# Interface mutations in a minibinder against a thioesterase domain-containing protein

An asparagine in a loop marked the binding site on the target, a thioesterase domain-containing protein, offering hydrogen bonds through both its side chain and its backbone. It lay between a lysine and a stretch of largely hydrophobic strand surface.

Target sequence: MPATPLTDLPALQAMLTDLVSPWVAQLGMRVLSASPGEVTLALPIVPLHVHVGGVLCGQTVMAAADTAMILAISSQLGGFQPMTTVQLQTSFLRPIAGSRTDAAGEAKVIGRVLRLGKNLVFGEIEVLDAGGRLAAHATTTYALL

Starting binder sequence: SHLTKKEADKLDTREDIAIIEGMIAGNQVALRNSSDRQQRADLQAAIAHNKGVAAVFKERLAQ

The predicted pose of the binder on its target:
Amino acid sequence: MPATPLTDLPALQAMLTDLVSPWVAQLGMRVLSASPGEVTLALPIVPLHVHVGGVLCGQTVMAAADTAMILAISSQLGGFQPMTTVQLQTSFLRPIAGSRTDAAGEAKVIGRVLRLGKNLVFGEIEVLDAGGRLAAHATTTYALL
Amino acid sequence: SHLTKKEADKLDTREDIAIIEGMIAGNQVALRNSSDRQQRADLQAAIAHNKGVAAVFKERLAQ
Repeated sequence: MPATPLTDLPALQAMLTDLVSPWVAQLGMRVLSASPGEVTLALPIVPLHVHVGGVLCGQTVMAAADTAMILAISSQLGGFQPMTTVQLQTSFLRPIAGSRTDAAGEAKVIGRVLRLGKNLVFGEIEVLDAGGRLAAHATTTYALL
Repeated sequence: SHLTKKEADKLDTREDIAIIEGMIAGNQVALRNSSDRQQRADLQAAIAHNKGVAAVFKERLAQ
């Protein structure tokens, strides 16, 4: 029987605590919405992740994108399955403004499955700044283990 | 039908292996043309990682 999609927000939220590295967990992301193959995460813009130029670090953005995609895949599969990133290509389209002394709102990270294949999953990530403008875009390929 | 489920799954797996092998080959070309220490290390890691992925798929194909 096909698996029931996983769109229960508390269950997806628990994955952000229990199944990710401590470094990813400390990002403090929240699941805002979910449907089969698509999740939206809030990414707090906090001083720890803002570099001297007042911009959210690209490393943080890429980690959030990867996490959003894992959750998007899990939502369509109906639960977590071992998987690994084959490719993640990110374009940084505009800086995400932050503060080194104060919280500066939240970015939104949207992960979307484009094709769920037998062994490979192809996906897309959009990252919106606090004002809702597209700030980063990524394409992804994941292997189902 | 023209293909059984098992035959269709094997065809799909062969196609997925071909995709991974193409990515590995591209990174091998980039590695041969790179003199940057960090880029070379990143390419070597990506090649090794994706060879492991290909091995998993090849094992599936043999079943």

All structures and binding outcomes described here were predicted by computer, and none was measured. Mutations were made in the 63-residue binder, and every residue cited with a higher number belongs to the target.

The starting binder met the site with two helices. On helix 1, D9 formed a salt bridge with target K118, while T13 and D16 hydrogen-bonded to the loop asparagine, N119. Further along, I19, I20 and M23 together covered target L120, V86 and T141. Helix 2 contributed H49, V53, F57 and R60. Each trial modified the incumbent, the best design up to that point, and was compared with it.

## 1. F57->Q/R60->M

With F57->Q/R60->M, predicted affinity fell sharply. In the incumbent, the F57 ring rested against target N119, L120 and A143, and R60 hydrogen-bonded to N119 and the L144 backbone. The variant could not be placed reliably on the target. Losing aromatic packing was a plausible cause, although the two mutations were not separated.

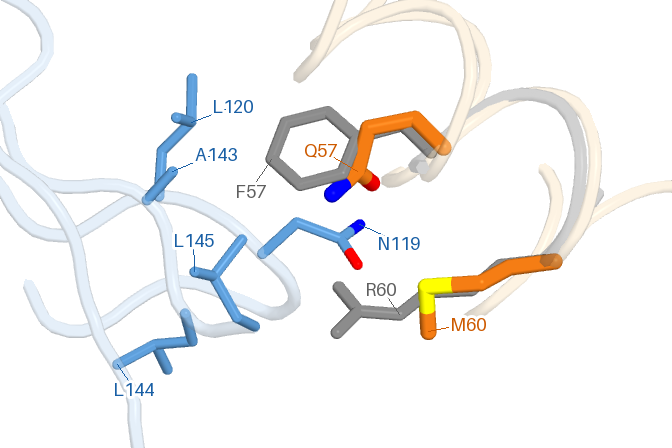
F57->Q/R60->M laid onto the incumbent's pose, with old side chains in gray, new ones in orange and target N119, L120, A143, L144 and L145 in blue. These views use one predicted model apiece and draw its polar contacts as dashes; only those that persist from model to model count as bonds in the text.

## 2. D12->Y/R60->W

The D12->Y/R60->W variant ranked far worse. D12, on helix 1, had only grazed target K118 and N119, whereas R60 had bonded to N119 and L144. No dependable binding mode emerged. Two large rings may have crowded the target loops, but either mutation could have been responsible.

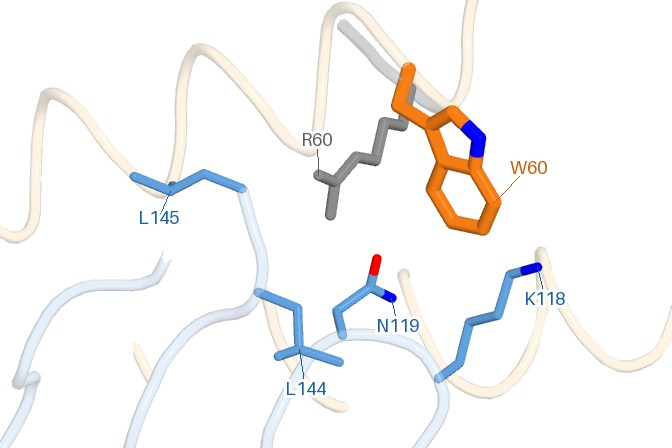
R60->W superimposed on the incumbent's pose, beside target K118, N119, L144 and L145.

## 3. R60->H

R60->H left predicted affinity about the same, and the incumbent stayed. Histidine kept a hydrogen bond to target N119 and lay against L145, but lacked arginine's bond to the L144 backbone. That bond therefore appeared dispensable.

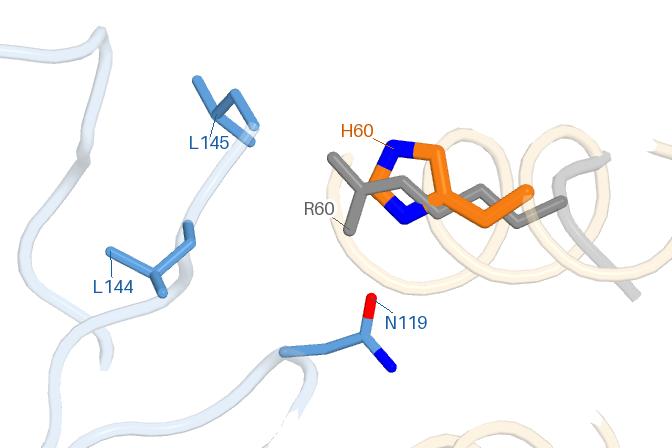
R60->H with target N119, L144 and L145.

## 4. D16->I/I19->R

The helix 1 pair D16->I/I19->R came out far behind in the prediction. D16 had hydrogen-bonded to the side chain and backbone of target N119, and both D16 and I19 had contacted L120. The variant's position on the target was uncertain. Both mutations looked chemically mismatched, since one removed a polar partner for asparagine and the other put a charge beside leucine.

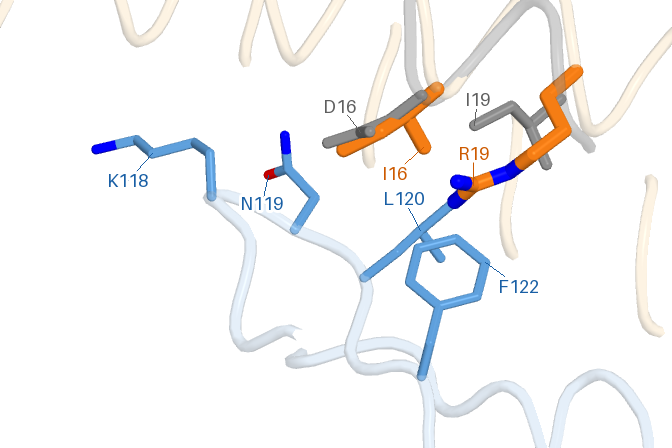
D16->I/I19->R overlaid on the incumbent's pose, near target K118, N119, L120 and F122.

## 5. D16->I

D16->I alone ranked far worse. Isoleucine has no side-chain oxygen to take over aspartate's hydrogen bonds with target N119, which probably explained why no convincing complex formed in the model. This mutation was enough for a loss like that in trial 4, leaving the effect of I19->R unresolved.

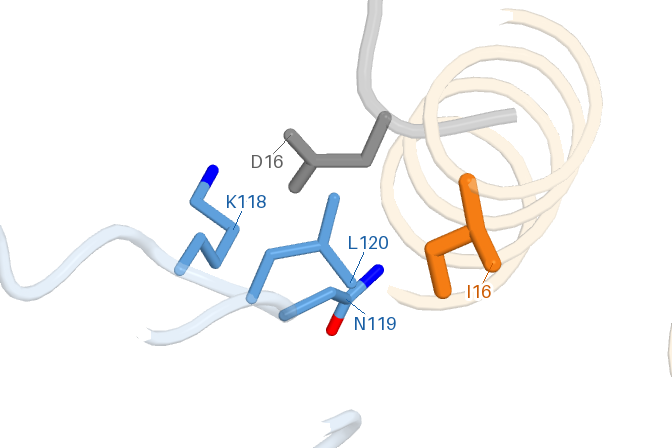
D16->I beside target K118, N119 and L120.

## 6. H49->F/N50->Q

After H49->F/N50->Q on helix 2, predicted affinity fell. H49 had lain against target T84 and hydrogen-bonded to it and to the T85 backbone, while N50 had only brushed V86. The variant had no trustworthy placement. Phenylalanine lacks histidine's ring nitrogens, so lost bonding to the strand was a likely factor, though N50->Q may have contributed.

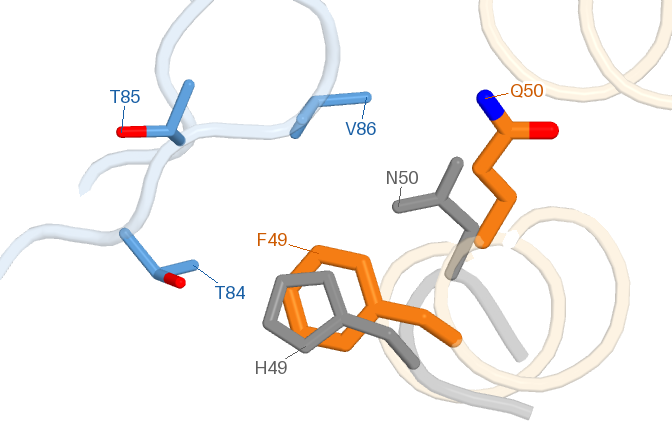
H49->F/N50->Q alongside target T84, T85 and V86.

## 7. R60->T

R60->T came out roughly level in the prediction and was not adopted. The short threonine made no lasting contact with the target, giving up the hydrogen bonds to N119 and L144. Together with trial 3, this suggested that R60 added little, and pointed toward F57->Q as the costlier mutation in trial 1.

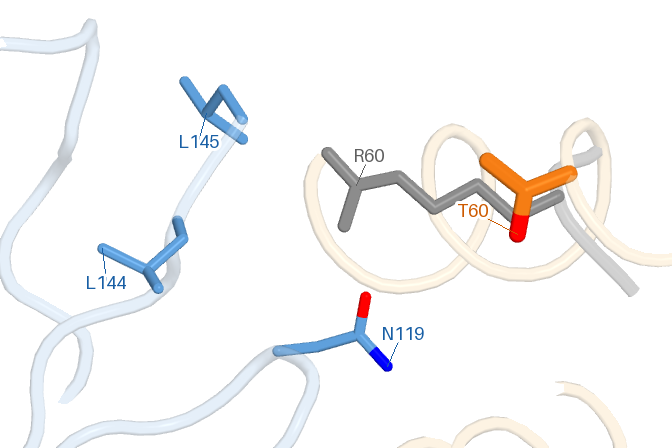
R60->T with target N119, L144 and L145.

## 8. I20->Q/R60->E

For I20->Q/R60->E, predicted affinity fell steeply. I20 had spanned target V86 and L120, and R60 had supplied its loop hydrogen bonds. The model found no reliable arrangement for the variant. Because position 60 had tolerated two replacements, a polar amide on the hydrophobic patch was the likelier problem, but the charge reversal was not tested alone.

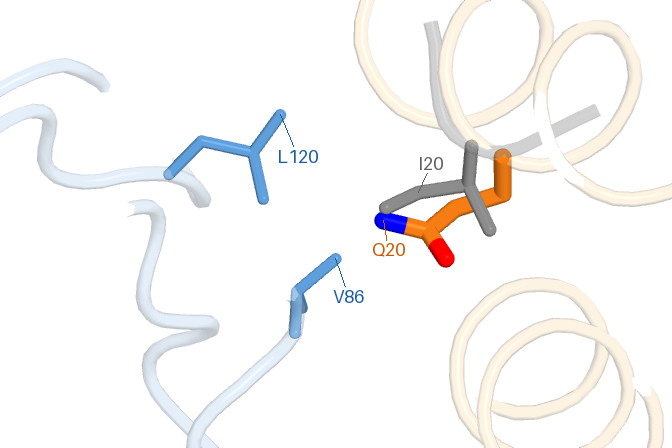
I20->Q laid onto the incumbent's pose, next to target V86 and L120.

## 9. D12->S/D16->Y

D12->S/D16->Y ranked far worse than the incumbent. D12 had been peripheral, while D16 had fitted closely against target N119 and L120. The variant's binding geometry remained unsettled. Tyrosine was probably too bulky to reproduce aspartate's bonds, although an effect of the serine could not be excluded.

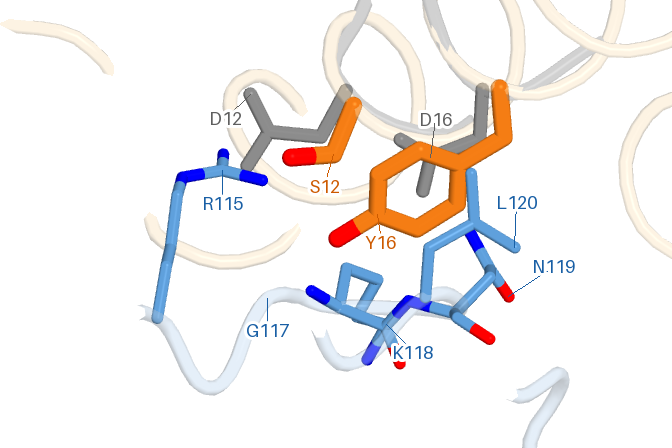
D12->S/D16->Y superimposed on the incumbent's pose, with target R115, G117, K118, N119 and L120.

## 10. D12->E

With D12->E, predicted affinity rose, and the variant became the incumbent. Where aspartate had scarcely reached the loop, glutamate formed a salt bridge with target R115, hydrogen-bonded to the K118 backbone and lay against that lysine. One extra methylene apparently brought the same charge within reach of these partners. The gain came even though binder D16 lost its bond to the N119 backbone.

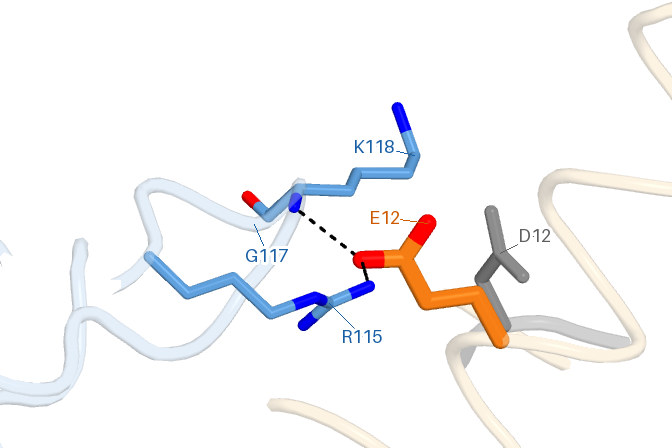
D12->E with target R115, G117 and K118.

## 11. D16->Q

D16->Q came out behind the new incumbent in the prediction. Glutamine preserved the hydrogen bond to target N119 and the packing against N119 and L120, and it restored the bond to the N119 backbone. The contacts thus did not explain the decline. Aspartate's compactness, or its negative charge near target K118, may have mattered.

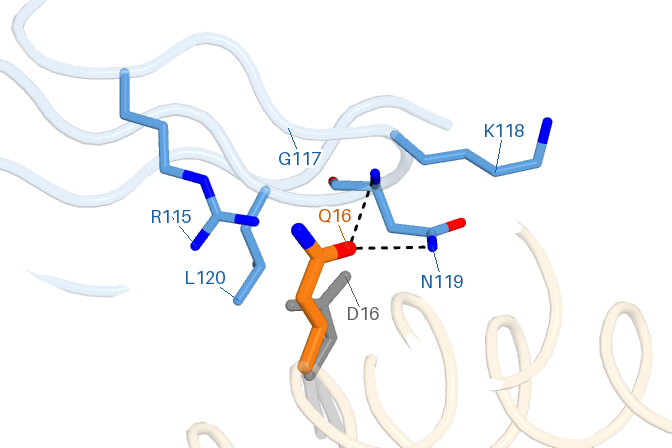
D16->Q near target R115, G117, K118, N119 and L120.

## 12. E12->L/F57->L

The E12->L/F57->L variant ranked worse. L12 still touched target K118 but lost the backbone hydrogen bond and the R115 salt bridge. L57 reached N119 but no longer L120 or A143. Elsewhere, binder V53 lost contact with V86 and A143, while D16 gained a bond to the N119 backbone and N50 engaged V86. These gains apparently did not offset the lost charge pairing and hydrophobic coverage, and each mutation's share was unknown.

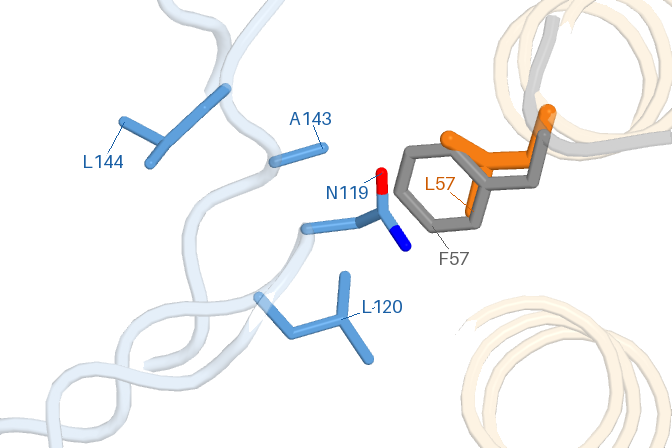
F57->L with target N119, L120, A143 and L144.

## 13. D16->W

D16->W caused a large fall in predicted affinity. Aspartate had bonded to target N119 while nestling against L120, whereas the tryptophan variant could not be positioned with confidence. The large, uncharged indole presumably fitted poorly, consistent with a preference for a small acidic residue here.

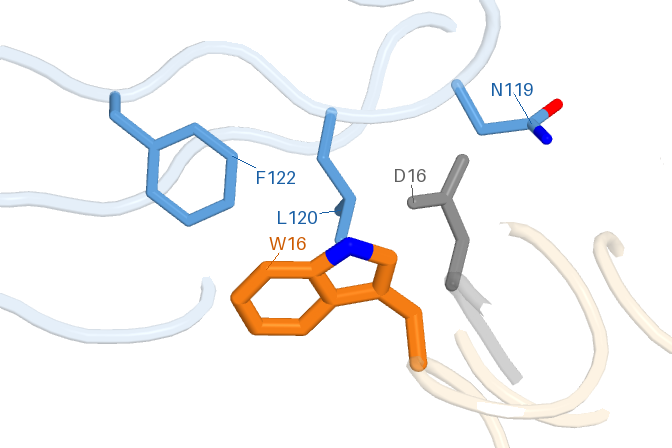
D16->W beside target N119, L120 and F122.

## 14. F57->S

F57->S finished far behind in the prediction. Phenylalanine had covered target N119, L120 and A143, and with serine no well-defined complex was obtained. This single mutation isolated the importance of position 57. In line with the glutamine and leucine variants, it suggested that this surface needed a broad hydrophobic side chain.

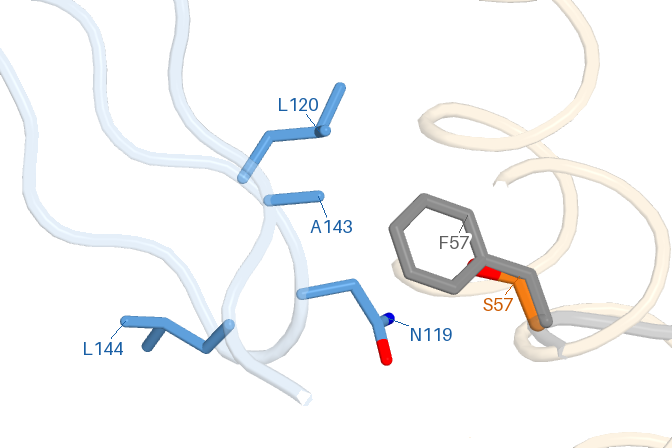
F57->S with target N119, L120, A143 and L144.

## 15. N50->A

N50->A ranked about the same and was not carried forward. Asparagine had made only marginal contact with target V86, and alanine made no persistent contact, so there was apparently little to lose in this incumbent.

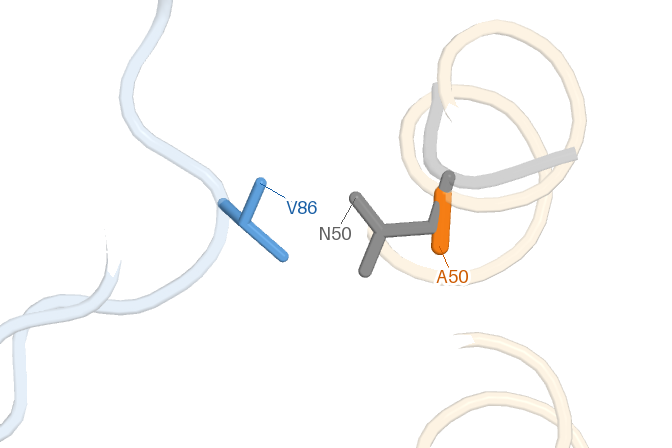
N50->A next to target V86.

## 16. M23->V/H49->N

M23->V/H49->N came out ahead in the prediction and became the incumbent. On helix 1, V23 kept methionine's contact with target V86 but not with T141. On helix 2, N49 retained the hydrogen bonds to T84 and the T85 backbone without histidine's packing. Binder N50 now lay against V86 and bonded to its backbone, R60 added a bond to the L145 backbone, and V53 lost contact with V86. The smaller side chains may have let the helices settle more favorably against the strand, but neither mutation could be credited alone.

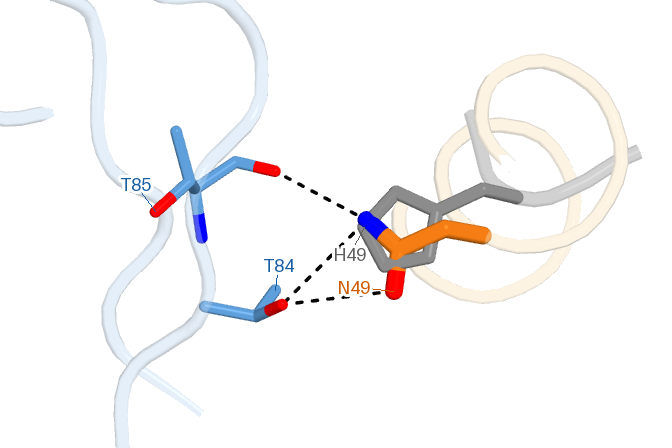
H49->N alongside target T84 and T85.

## Final design

The best design carried D12->E/M23->V/H49->N. It ranked far better than the starting binder, and its interface was predicted with moderate confidence.

Final binder sequence: SHLTKKEADKLETREDIAIIEGVIAGNQVALRNSSDRQQRADLQAAIANNKGVAAVFKERLAQ

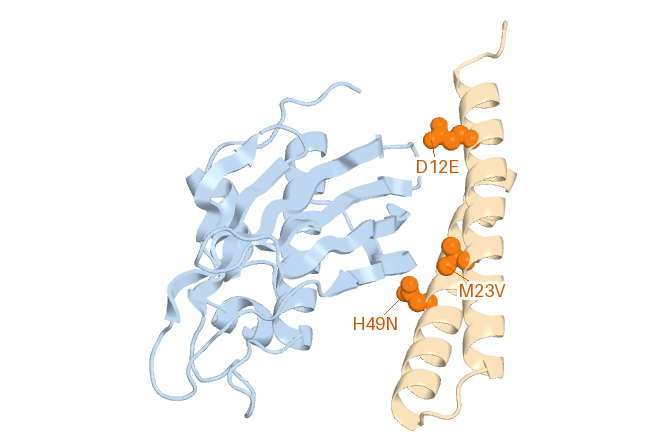
The final complex, with the target in pale blue, the binder in pale orange and side chains that differ from the start as orange spheres.

## What the predictions favored

At the target loop, the predictions favored acidic binder residues of particular lengths: glutamate at position 12 to reach R115 and K118, and aspartate at 16 to pair with N119. D9 and T13 also contacted this loop but were never varied.

Over the strands, they favored phenylalanine at 57 against L120 and A143. Paired mutations gave less direct support for aliphatic residues at 19, 20 and 23 over L120 and V86, and for a compact hydrogen-bonding residue at 49 beside T84 and T85. Position 50 tolerated alanine, and position 60 histidine or threonine, in the designs where these were tried.

The predictions argued most clearly against bulky or uncharged replacements for D16 and a small polar residue in place of F57. More tentatively, they disfavored removing the charge at 12 or placing polar side chains on the hydrophobic patch formed by target V86 and L120.